User: The target is a barstar family protein from Cypionkella sp.

Target sequence: MKTQADIQATRPAIQIEIKGASISSIAGFYREINRVFMAGEDWVLGDSLDALSDMLYGGYGVAAGGGAVVILWSDMAQSRAALGVEATRGWLLAKLNTPGKFDRVAVQAQLDALERGDGPSYFAIIESIFAEHPRFQIVQA

Starting nanobody sequence: EVQLVESGGGLVQTGDSLRLSCAASGSTSGINAMAWFRQAPGKQRELVARVSNDGGTRYADFAKVRFTISRDTAKQTVYLQMSSLRPEDTAVYYCAVLKDYRAYWGQGTQVTVSS

Here is the predicted structure of the unmutated complex.
């Protein structure tokens, strides 16, 4: 019989891989997220940062249950570049071109900060969302 | 087990308001959050809004202007007040409850917004 110390020293975690080289756009990021996190579900998670945050909050997909998750993010530098300032600008401009749907003052402020170099890229926002959920640990590979 | 009963959906005109309700019953201890999602035909399912036990809320960007989520903790009921409805809000709206790290889903209520 294994000792209590042996059991506590080996804490299993779910290990998954985000294939960063396959992420060439914001839409591509959500395709990879759905492929990796939502494979066991019979529905598809919508393409938004709020949906990502909600998924990591828990209850469905890989996030169901309370266990730790180790995420191997291969080619993460490619993902960071693909979701950089240009992609972020395009995303914010698309929101501004959709009258009445989004808080235009907040979106404009976000765009202004991005253009000054003071605002986060889409990738940086993704990183901050994962950081809010410490059970998910990203390992750059 | 948690049972969810949704109500308040229907056919309305552009500009109208609707209030969706979802009552949770059964084993309701340990509910951490209640939420609304929606899914239009041929589209992905997307978060509309979530309210947690501490009263904190999170809204999808498209919902922040026109929708309000609230919770009556005594009744274990979540509401979604929708205003200035548009045809693109047409969808099945699903109530969800997070309990013990697991989501429980309602059957959905149809909201149809005509021009």

All structures and binding effects here are computed, and would need experiments to confirm them.

Numbering each chain sequentially, what consequence does the nanobody change Y59I have for binding?

Reply: Binding is predicted to become much stronger. In CDR2, both tyrosine and isoleucine only graze target D50. Nearby, binder A60 gains contact with D50, while binder V65 loses contact with target D103. A smaller, branched side chain may help this stretch settle, though the contacts hardly explain so large a gain. This design becomes the parent sequence.

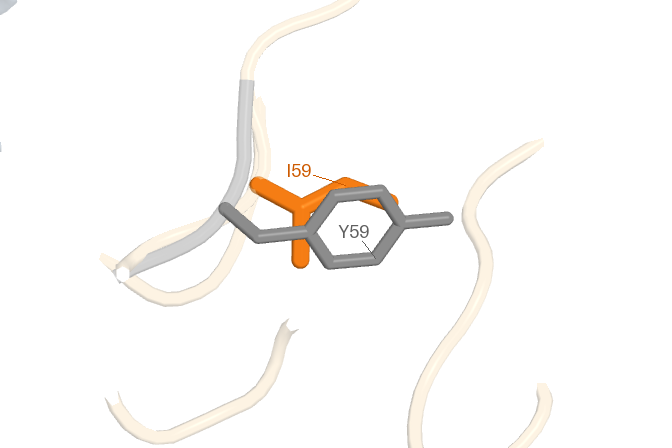
Y59I, with the old side chain gray and the new one orange; target residues, otherwise blue, are too distant to be drawn. Dashes in these pictures mark polar contacts in a single prediction; some don't hold up in repeat predictions, and the text doesn't count them.

User: Does R102S do anything to binding at all?

Reply: Yes, it is predicted to weaken it, so R102 stays. This CDR3 residue only brushes target G59, as does serine. The contacts leave the loss unexplained, but arginine's length or charge may matter.

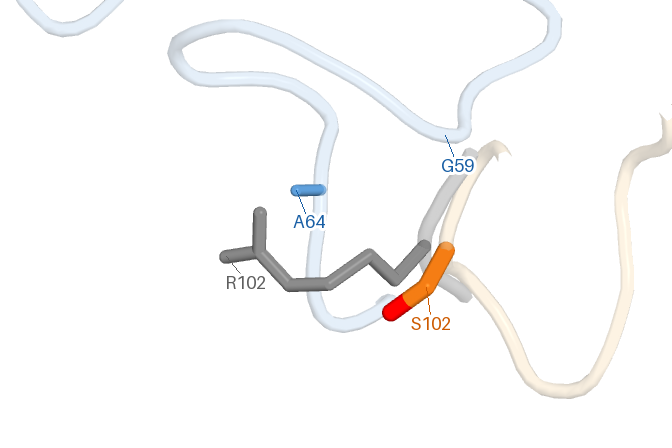
R102S beside target G59 and A64.

User: What happens to binding in the R102G variant?

Reply: It likely goes down sharply. Arginine's light contact with target G59 gives way to a complex that cannot be modelled reliably. Glycine may loosen CDR3 in addition to removing the long, charged side chain. The change is dropped.

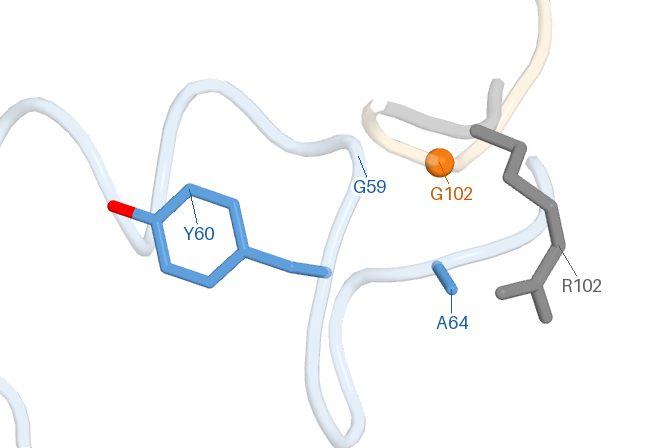
R102G overlaid on the parent's pose, with target G59, Y60 and A64.

User: What consequence does R50W have?

Reply: Predicted binding becomes much weaker. In CDR2, R50 lies against target D54 and Y57 and forms a salt bridge with D54. With tryptophan, no dependable binding arrangement emerges, plausibly because a bulky, neutral ring cannot replace that charge pairing. The parent sequence keeps R50.

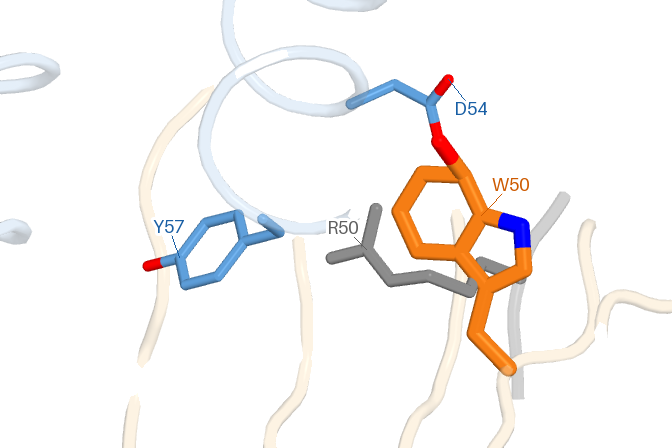
R50W with target D54 and Y57.

User: Does A103F affect binding at all?

Reply: Yes, it greatly weakens predicted binding. A103 in CDR3 sits against target G59, and their backbones share a hydrogen bond. The phenylalanine design cannot be placed with confidence, suggesting that a ring crowds this close approach. Alanine stays.

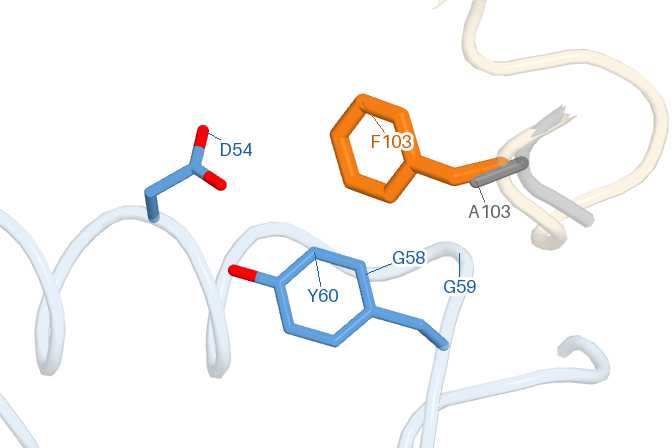
A103F overlaid on the parent's pose, with target D54, G58, G59 and Y60.

User: What happens to binding with N32D?

Reply: It likely goes up. This CDR1 position barely reaches target Y57 with either residue. Aspartate adds negative charge at nearly the same size, but no new contact accounts for the gain. N32D joins Y59I in the parent sequence.

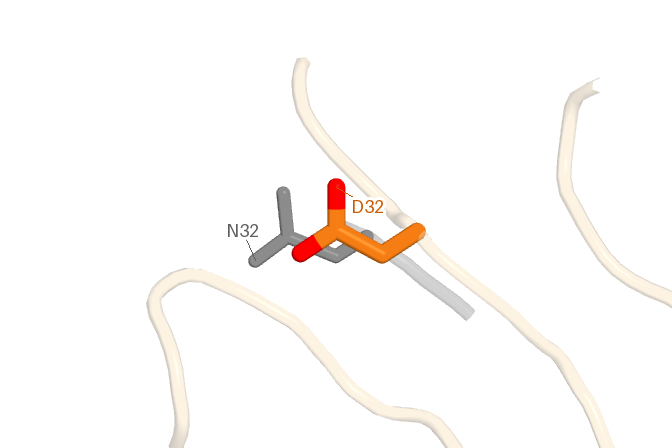
N32D, with no target residue near enough to draw.

User: What is the consequence of L98E?

Reply: Binding is expected to become much weaker. L98 in CDR3 rests against target Y57, whereas the glutamate design has no reliable placement. Burying a charge where leucine meets the aromatic ring is probably costly, and L98 is retained.

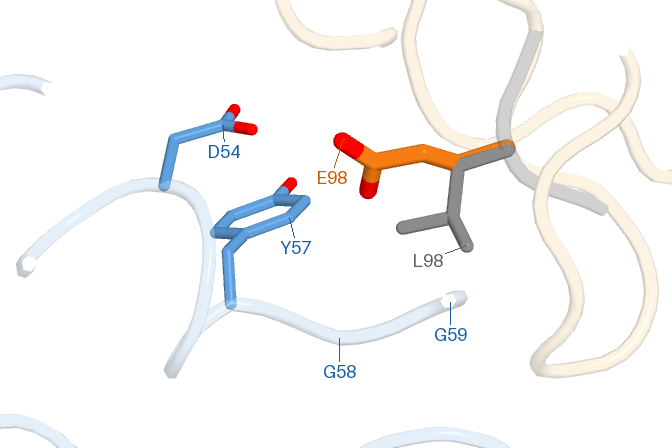
L98E overlaid on the parent's pose, with target D54, Y57, G58 and G59.

User: Does A103T do anything to binding?

Reply: Yes, it is predicted to weaken it severely. Alanine's close fit and backbone hydrogen bond with target G59 give way to an uncertain complex. Even threonine's modest branch may be too much here, so the parent sequence stands.

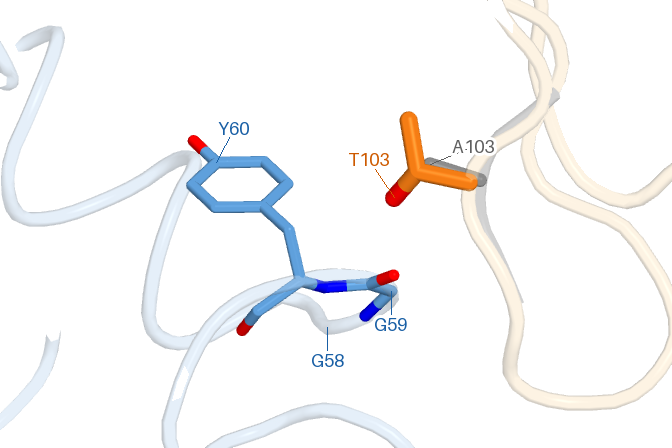
A103T overlaid on the parent's pose, with target G58, G59 and Y60.

User: What happens in the A103Y variant?

Reply: Binding likely falls steeply. Tyrosine preserves the packing and backbone hydrogen bond with target G59 and also reaches target Y60, but binder L47 loses contact with target D50. Accommodating the ring may disturb the fit elsewhere. The change is not kept.

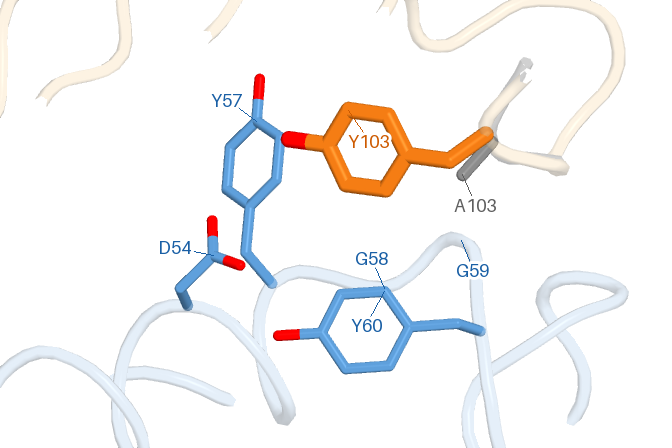
A103Y among target D54, Y57, G58, G59 and Y60.

User: What consequence does L98I have for binding?

Reply: Predicted binding becomes weaker, so leucine remains. Isoleucine lies against target G59 in place of Y57. Since both side chains are hydrophobic and equal in size, the shape needed to reach Y57 seems to matter.

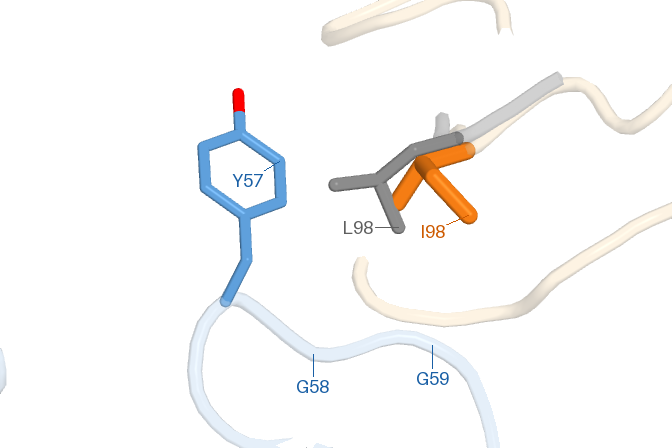
L98I with target Y57, G58 and G59.

User: Does I59N make any difference?

Reply: Yes, it weakens modelled binding. Asparagine skims target D50 just as isoleucine does, so the contacts offer no explanation. The binder may prefer a nonpolar side chain here, and I59 stays.

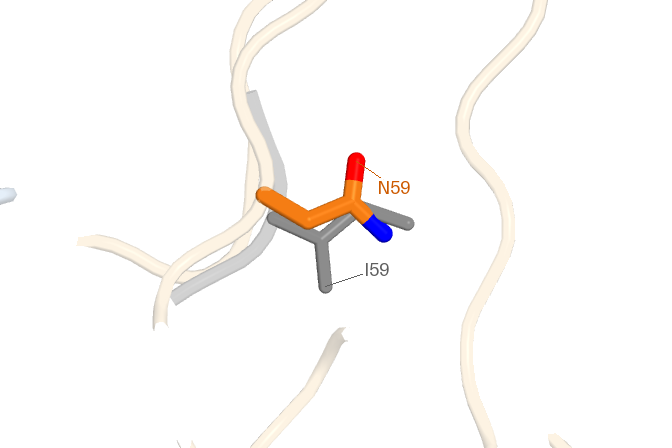
I59N, with no target residue close enough to show.

User: What happens to binding with Y101L?

Reply: It likely stays put. Leucine keeps this CDR3 position's packing and backbone hydrogen bond with target G65. Contact with target G66 disappears, while binder A103 picks up target Y60. The backbone bond may matter more than the ring. The parent sequence retains Y101.

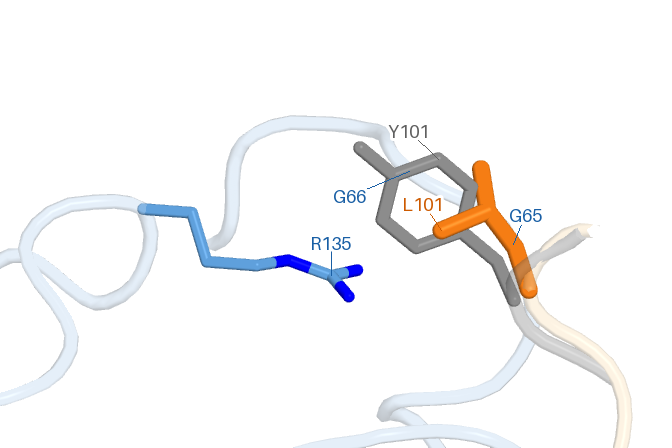
Y101L with target G65, G66 and R135.

User: What consequence does L98S have?

Reply: Binding is predicted to become far weaker, and the change is discarded. Leucine leans on target Y57, but the serine design finds no trustworthy arrangement. A short, polar side chain probably cannot cover that ring.

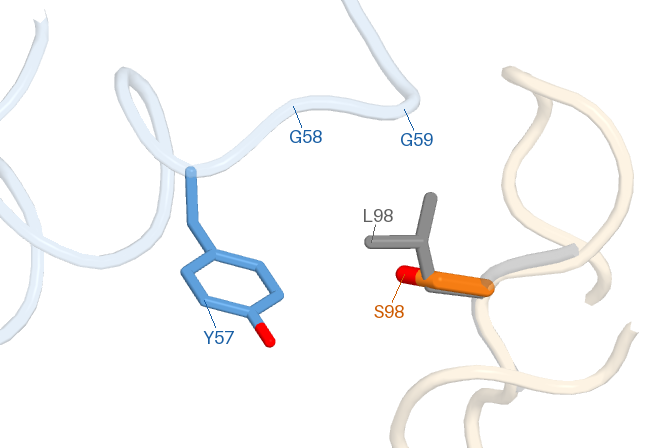
L98S overlaid on the parent's pose, with target Y57, G58 and G59.

User: Does S52F do anything to binding?

Reply: Yes, it is predicted to strengthen it. Serine in CDR2 scarcely reaches target Y57, whereas phenylalanine packs against it, probably burying more aromatic surface. Binder L47 also gains contact with target A51, and binder R50 and R58 gain packing against target D54. Target D50 loses its salt bridge to binder R58 and its contact with binder A60. S52F enters the parent sequence.

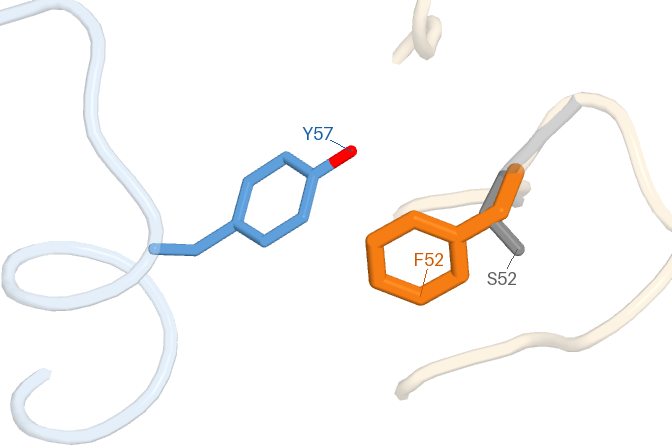
S52F beside target Y57.

User: What happens in the I59V variant?

Reply: Binding likely stays about the same, and I59 is kept. Valine makes the same marginal contact with target D50. Given the poorer predictions for tyrosine and asparagine, a compact, branched hydrophobic residue seems to suit this position.

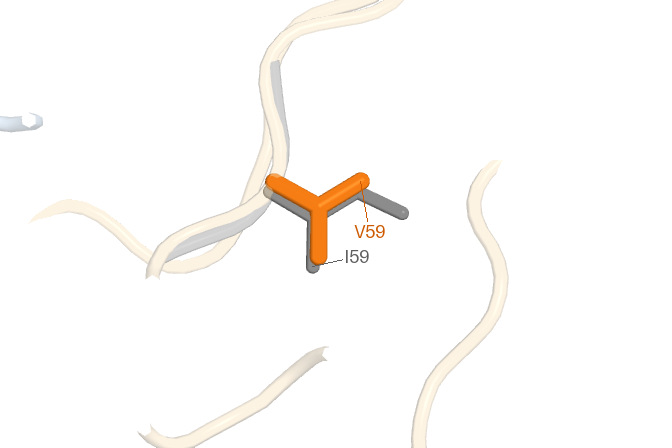
I59V, with no target residue within drawing range.

User: What consequence does R102K have for binding?

Reply: Essentially none is predicted, so R102 remains. Lysine, like arginine, only grazes target G59. Its tolerance, unlike that of serine or glycine, suggests a role for length or positive charge without separating the two.

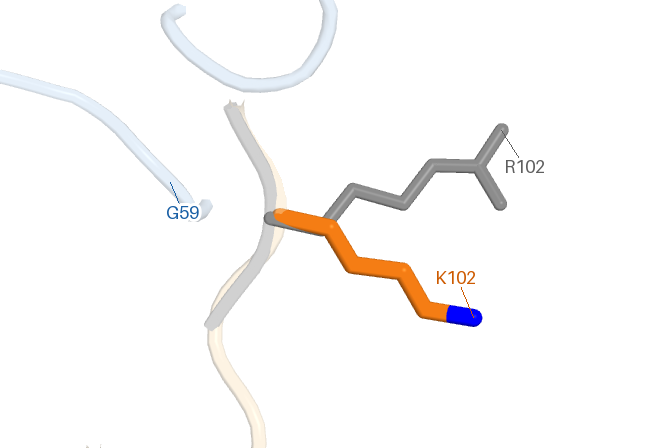
R102K beside target G59.

User: Does A103Y do anything now that the parent sequence includes S52F?

Reply: Yes, it again greatly weakens predicted binding and is dropped. Tyrosine keeps alanine's contacts with target G59, adding packing against target Y60 and a hydrogen bond to target D54. Binder A60 regains target D50, but binder L47 loses target D50 and A51, and binder R58 loses its packing against target S53. The local gains appear to come at the expense of the wider interface.

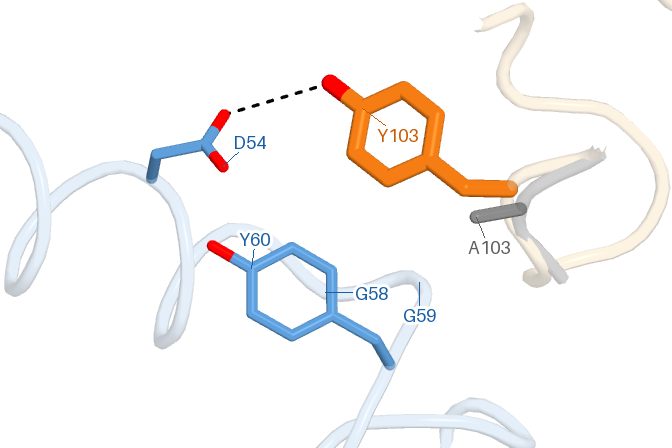
A103Y with target D54, G58, G59 and Y60.

User: Which design comes out best, and what does this target want from a binder?

Reply: The best design combines N32D, S52F and Y59I. Its interface is modelled with confidence, and its predicted binding is far better than at the start.

Final sequence: EVQLVESGGGLVQTGDSLRLSCAASGSTSGIDAMAWFRQAPGKQRELVARVFNDGGTRIADFAKVRFTISRDTAKQTVYLQMSSLRPEDTAVYYCAVLKDYRAYWGQGTQVTVSS

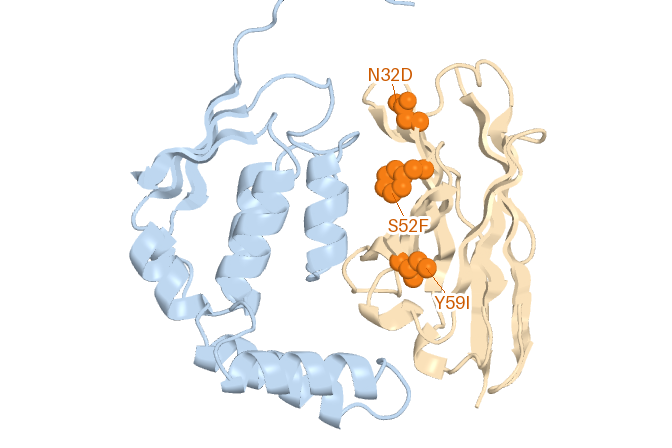
The final complex, with the target pale blue, the binder pale orange and the changed side chains as orange spheres.

The predictions favor surrounding target Y57 with binder F52, L98 and R50, and pairing target D54 with the positive charges of binder R50 and R58. In CDR3, the backbones of Y101 and A103 hydrogen bond to target G65 and G59, respectively.

The framework supplies much of the remaining interface, though no change tests it. Binder Q44 and R45 hold the target loop from W43 to D47, F37 and W105 meet target Y60 and W43, L47 covers target D50, A51 and D54, and D61 forms a salt bridge with target K95.

At the binder's margins, the predictions favor isoleucine or valine at 59, aspartate over asparagine at 32, and arginine or lysine at 102, while 101 tolerates leucine. They disfavor tryptophan at 50, polar or differently branched residues at 98, small residues at 102, and enlarging A103, even when the larger side chain adds contacts.